Q: What surface of the target does the binder cover?

A: The target is the LpdD-like chaperone-like domain-containing protein from Clostridia, possibly just one domain of it. The binder, a nanobody, covers a mostly helical surface mixing charged and hydrophobic side chains, bordered by strand and loop residues. All structures and outcomes here come from computer predictions, not measurements.

Q: The target sequence is METDNFWEIKKKLTFTEICVEVRRLGDDYHILVSGGECPHIGCTVLAIPRPSLDGSGKMSSTASVLNVTGHKDEEVCRYLAEKVSAGKKTTVVCTGGIHMDGITKEQIAEIVEAMRIIAGEIVDK

The nanobody starts as QVQLQESGGGLVQPGGSLRLSCAASGSDFSSFSMGWYRQDPGKGRELVALIYTKGGTLYAGSVKGRFTISRDNAKNTVYLEMSSLKPEDTAVYYCNALRVIDGFTIEDFWGQGTQVTVSS

This is the structural model for those sequences.
Amino acid sequence: METDNFWEIKKKLTFTEICVEVRRLGDDYHILVSGGECPHIGCTVLAIPRPSLDGSGKMSSTASVLNVTGHKDEEVCRYLAEKVSAGKKTTVVCTGGIHMDGITKEQIAEIVEAMRIIAGEIVDK
Amino acid sequence: QVQLQESGGGLVQPGGSLRLSCAASGSDFSSFSMGWYRQDPGKGRELVALIYTKGGTLYAGSVKGRFTISRDNAKNTVYLEMSSLKPEDTAVYYCNALRVIDGFTIEDFWGQGTQVTVSS
Repeated sequence: METDNFWEIKKKLTFTEICVEVRRLGDDYHILVSGGECPHIGCTVLAIPRPSLDGSGKMSSTASVLNVTGHKDEEVCRYLAEKVSAGKKTTVVCTGGIHMDGITKEQIAEIVEAMRIIAGEIVDK
Repeated sequence: QVQLQESGGGLVQPGGSLRLSCAASGSDFSSFSMGWYRQDPGKGRELVALIYTKGGTLYAGSVKGRFTISRDNAKNTVYLEMSSLKPEDTAVYYCNALRVIDGFTIEDFWGQGTQVTVSS
């Protein structure tokens, strides 16, 4: 069920479907990402907005990461948390992950492009 | 390292067709996933279509069935065949090349864009 404070974004890849659930908590966001062979919580990332260090005046974010041992889901969760935090200028928590044994570079590219698309959809909404 | 040049944009009436081309120069075209994005003024770039190194494709829902992406690795070129064009398709269209180096470390490159205008 989708509302102004809760919605899903699904992207079908050649080898899995990514589901990103977005929940607003006041001005803040909680994002849950899932996909791959065994959906699970591989990491939790808290991102807090800050002005970019390059002097451009653009927003960036600072992330704190809690990883579950043996999982590399940090990169997905951190990307979403950081991009949405910077774009919405608010606090974001992203949890979950996408896990595939034997993942190929081509499959990683699909995930990267999907994450770019999903982050943009969240920021633009 | 990679330079992208779009062409084929222009003014077209609703229901019309256009073919966009993106010629790549530089290294190793076949190792890049290629895509088309479009941008309305004041918004971020929206995905239109992707074609991966091995030929798989992904389309935005708003263009599925009307647009077709293809690539010719021998000519270092990616194409977007656009049909049944609507005023909502009016945008600057950008070509993108993306290659994953390691993990989420990526190289990506953008063209300068080509204007597509759909107006009666």

Numbering is sequential along each chain, with no antibody scheme. Replacements are made in the template, the best nanobody so far. What comes of Lys54 to Leu and Leu58 to Phe in CDR2, with Phe104 to Tyr in CDR3?

A: Predicted affinity rises, making this the template. The starting nanobody has no reliable placement, but now Tyr104 lies against the target's Lys72, Glu75, Val76, Ile108, Ile111 and Val112, a largely hydrophobic patch suited to a ring. Leu54 and Phe58 find no consistent partner, though the trial cannot apportion credit.

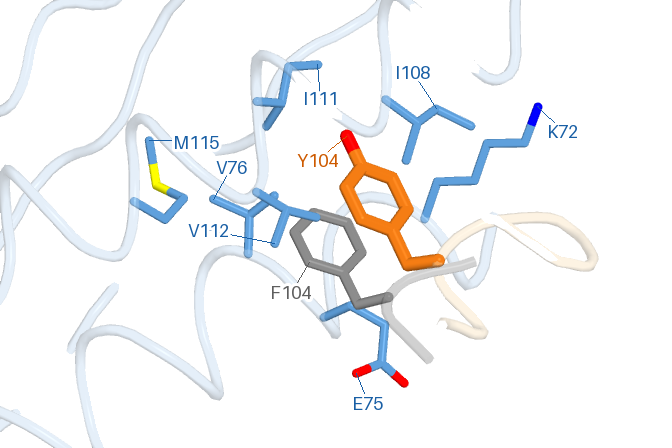
Phe104 to Tyr near the target's Val76, Ile108 and Val112, with the old side chain gray, the new one orange and target residues blue. In every panel, a dashed line is a polar contact in that particular model; the text counts only contacts that most of the models share.

Q: What about Leu50 to Tyr and Tyr52 to Ser in CDR2, with Ile106 to Val in CDR3?

A: Together they are expected to help greatly, and all are kept. Tyr52 only grazes the target's Glu110, whereas the small Ser52 hydrogen-bonds to it. Positions 50 and 106 still touch the target's Glu113 and Val112, respectively. The binder's Leu54 gains contact with Gln107, while its Asn96 loses a hydrogen bond to Arg116.

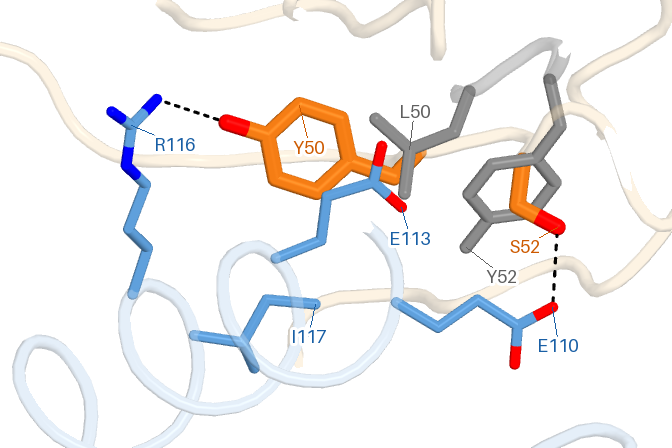
Leu50 to Tyr and Tyr52 to Ser beside the target's Glu110 and Glu113.

Q: And Tyr50 to Ile?

A: Predicted affinity holds about level, so the template stays. Both side chains rest against the target's Glu113, suggesting that neither the ring nor its hydroxyl is essential.

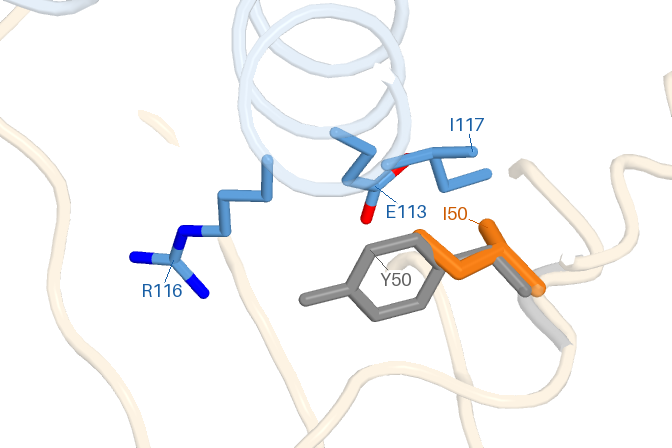
Tyr50 to Ile near the target's Glu113, Arg116 and Ile117.

Q: What does Tyr104 to Lys do?

A: Predicted affinity falls sharply, and Tyr stays. The nanobody can no longer be placed with confidence. A flexible, charged chain is probably a poor substitute for a ring among the target's valines and isoleucines.

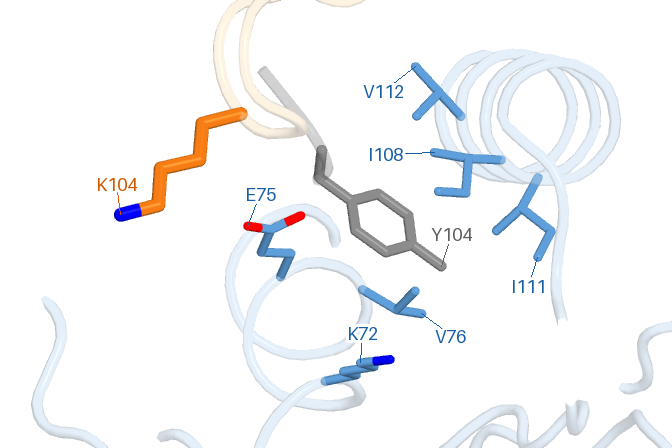
Tyr104 to Lys by the target's Val76, Ile108, Ile111 and Val112.

Q: How does Ser33 to Thr, in CDR1, fare?

A: It is expected to hurt and is dropped. Ser33 hydrogen-bonds to the target's Glu113, but Thr merely brushes Ala109, and the binder's Leu54 loses Gln107. The extra methyl may keep the hydroxyl from lining up.

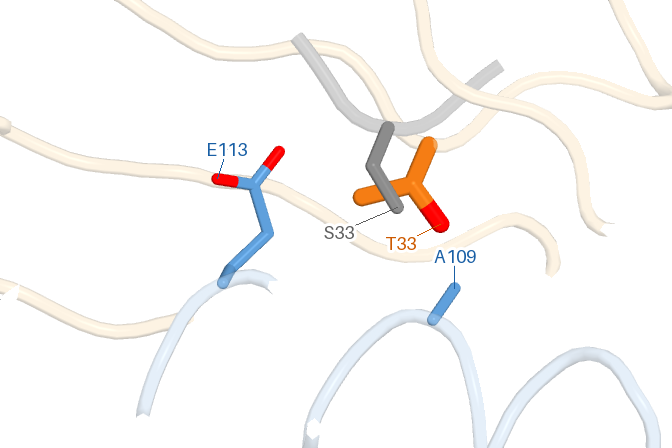
Ser33 to Thr near the target's Ala109 and Glu113.

Q: What about Tyr50 to Leu?

A: Predicted affinity falls steeply, so Tyr remains. Leu still touches the target's Glu113, but the binder loses Ser52's hydrogen bond to Glu110 and Leu54's contact with Gln107. Since Ile is tolerated, side-chain shape may influence how CDR2 sits, though the contacts at position 50 don't explain the difference.

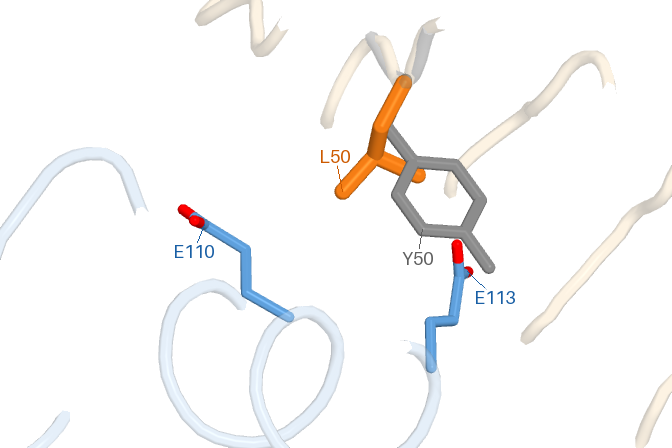
Tyr50 to Leu near the target's Glu110 and Glu113, with the old binder overlaid on the new pose.

Q: What follows from Gly56 to Arg in CDR2, with Val100 to Pro and Gly103 to Gln in CDR3?

A: The set is expected to hurt badly and is discarded. In the template, Val100 sits against the target's Lys105, Ile108 and Ala109, while Gly56 skims Thr14 and Glu110, and Gly103 skims Ile108. Afterward no dependable pose emerges. Crowding or altered loop shape could be responsible, but no one replacement can be blamed.

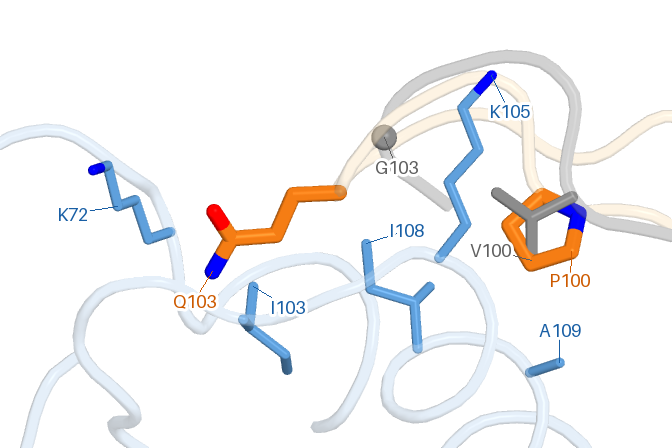
Val100 to Pro and Gly103 to Gln near the target's Lys105, Ile108 and Ala109.

Q: And Leu54 to Lys?

A: Predicted affinity falls, so Leu is retained. Leu54 touches the target's Thr14, Glu106 and Gln107, whereas Lys makes no lasting contact, and the binder's Ser52 loses Glu110. Nonpolar packing seems more useful here than a positive charge, despite the nearby glutamates.

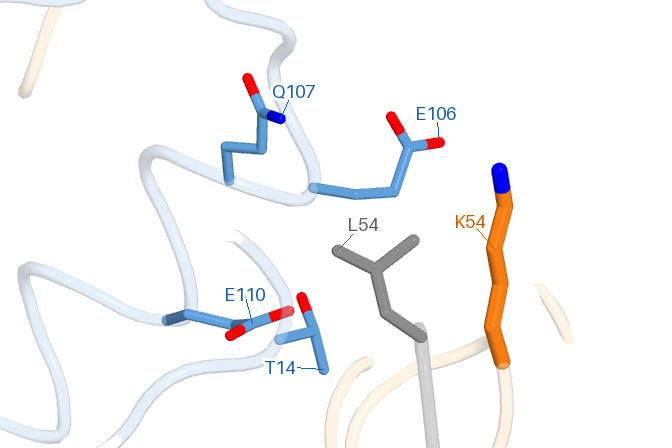
Leu54 to Lys near the target's Thr14, Glu106 and Gln107.

Q: What about Ile101 to Val, in CDR3?

A: Little difference is expected, and the template stands. Both residues hydrogen-bond to the target's Lys105 through their backbone, which probably explains why a shorter side chain hardly matters.

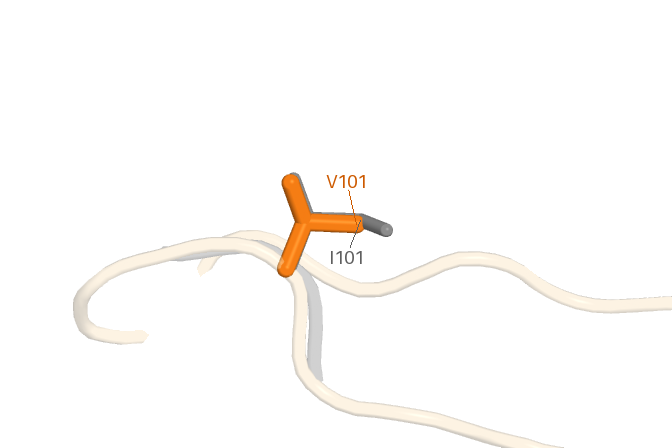
Ile101 to Val, with no target residue close enough to be drawn.

Q: How does Phe58 to Asn fare?

A: Predicted affinity rises markedly, giving a new template. Phe lies against the target's Leu13, Glu110 and Ile117. Asn instead touches Lys11 and hydrogen-bonds to the backbone of Lys12. A small amide appears to suit this strand, outweighing both the ring's packing and the lost contact between the binder's Leu54 and Gln107.

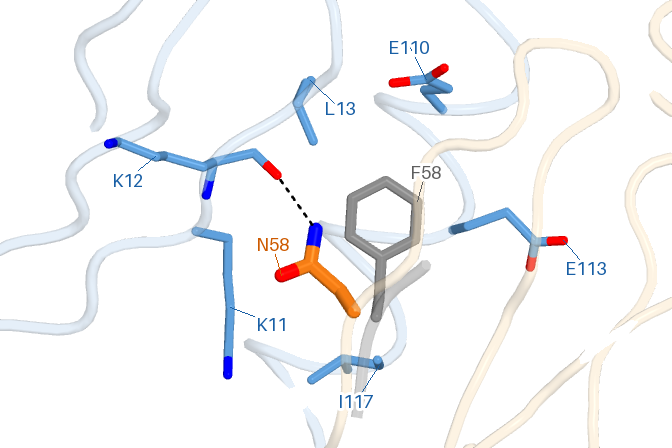
Phe58 to Asn by the target's Lys11, Lys12 and Leu13.

Q: And Gly56 to Thr?

A: That is expected to hurt, so Gly stays. Thr adds only glancing contacts with the target's Lys12 and Leu13 to those with Thr14 and Glu110, and the binder's Ser52 loses its hydrogen bond to Glu110. The loop may need glycine's small size or flexibility.

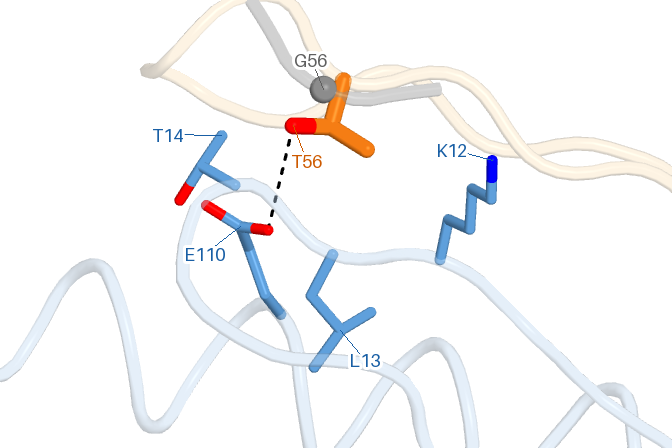
Gly56 to Thr near the target's Lys12, Leu13, Thr14 and Glu110.

Q: What of Ser52 to Tyr, Leu54 to Lys and Asn58 to Tyr?

A: Predicted affinity falls a long way, and none is kept. The nanobody shifts. Tyr52 hydrogen-bonds to the target's Glu113 instead of Glu110, as Tyr50 now also does, and the backbone of Lys54 bonds to Glu106. But Tyr58 only grazes Lys12, and the binder loses the bonds from Ser33 to Glu113 and from framework Tyr37 to Arg116. The new bonds apparently cannot compensate.

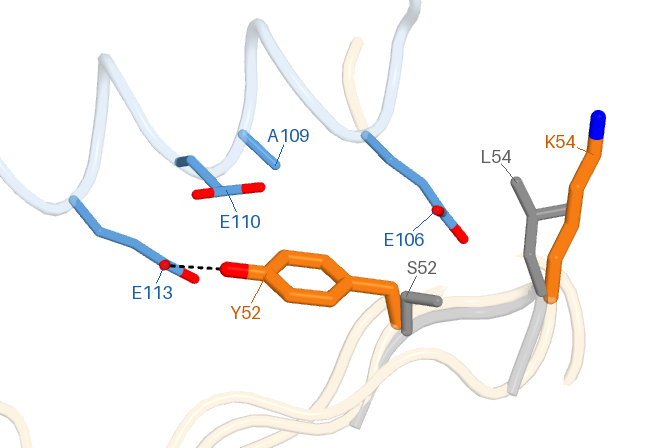
Ser52 to Tyr and Leu54 to Lys near the target's Glu106, Glu110 and Glu113, with the old binder overlaid on the new pose.

Q: What about Tyr50 to Leu, Ser52 to Tyr and Leu54 to Lys?

A: A large loss of affinity is predicted, leaving the template unchanged. Leu50 lacks Tyr's contact with the target's Ile117, Tyr52 touches Glu110 without a hydrogen bond, and Lys54 leaves Glu106. The binder's Tyr37 gains a bond to Glu113, but its Ser33 and Leu47 lose that residue. The replacements at 50 and 54 are each unfavorable alone, so Tyr52's share is unclear.

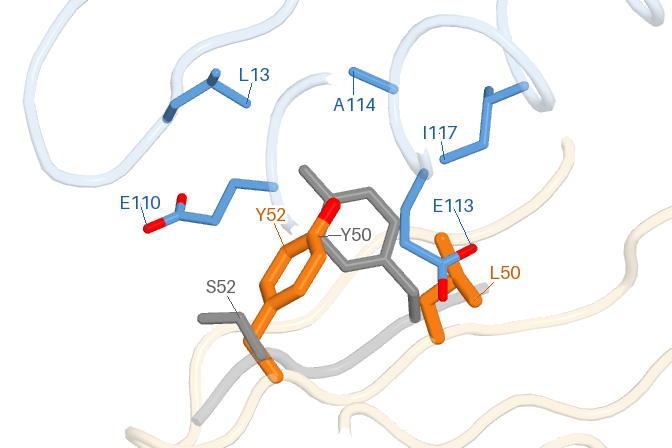
Tyr50 to Leu and Ser52 to Tyr near the target's Glu110, Glu113 and Ile117.

Q: And Tyr50 to Leu, Ser52 to Tyr and Asn58 to Phe?

A: These are expected to hurt considerably and are set aside. The pose moves. Tyr52 does hydrogen-bond to the target's Glu110, but Leu50 misses Ile117, and Phe58 lies along Lys12, Leu13 and Thr14 without Asn's backbone bond. The binder's Tyr37 trades Arg116 for Glu113 and Ile117, and its Ser33 loses Glu113. Bonding to Glu110 seems insufficient by itself.

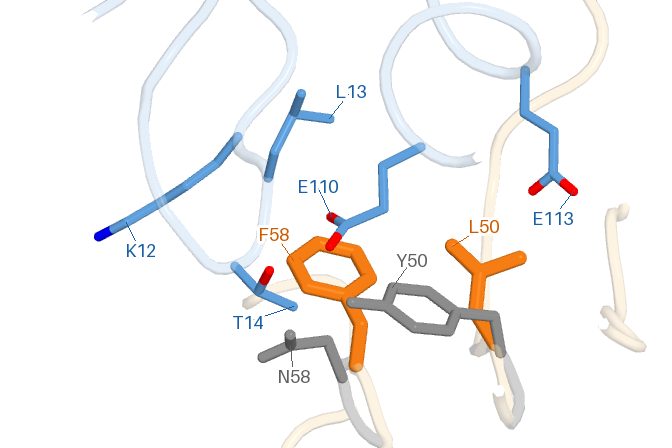
Asn58 to Phe and Tyr50 to Leu near the target's Lys12, Leu13 and Glu113, with the old binder overlaid on the new pose.

Q: What does Leu98 to Tyr do in CDR3?

A: Predicted affinity falls heavily, so Leu stays. Leu98 rests on the target's Ala109, and with Tyr the pose becomes uncertain. The larger ring may not fit against the helix.

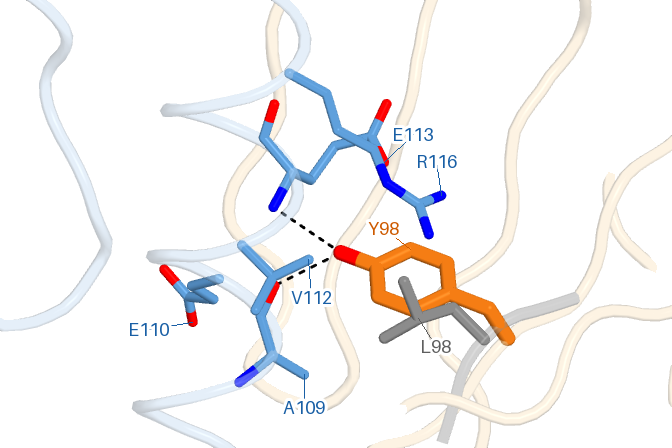
Leu98 to Tyr near the target's Ala109, Val112 and Glu113.

Q: Which design comes out best?

A: The template from the Phe58 to Asn trial, with a confident interface and predicted affinity far above the start. Its new residues are Tyr50, Ser52, Leu54, Asn58, Tyr104 and Val106.

Its sequence is QVQLQESGGGLVQPGGSLRLSCAASGSDFSSFSMGWYRQDPGKGRELVAYISTLGGTNYAGSVKGRFTISRDNAKNTVYLEMSSLKPEDTAVYYCNALRVIDGYTVEDFWGQGTQVTVSS

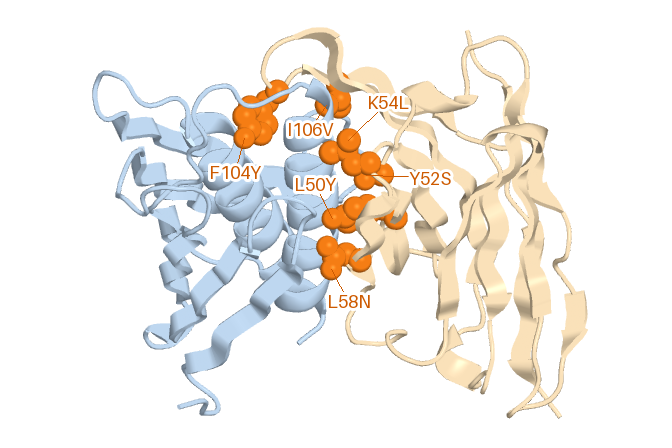
The final complex, with the target pale blue, the binder pale orange and side chains that differ from the start as orange spheres.

Q: What does this target want from a binder?

A: The predictions favor a ring at binder position 104 against the target's Val76, Ile108, Ile111 and Val112, with aliphatic Leu98, Val100 and Val106 along the same helical face. They favor serines at 33 and 52 bonding to the target's Glu113 and Glu110, though Ser52 is never tested alone, and Asn58 bonding to the target's Lys12 backbone. Position 50 suits Tyr or Ile, 54 suits Leu, and 101 accepts Ile or Val. The binder's Tyr37 and Asp108 add a hydrogen bond and a salt bridge to the target's Arg116.

The predictions disfavor Lys at 54 or 104, Leu at 50, Thr at 33 or 56, and aromatic rings at 58 or 98.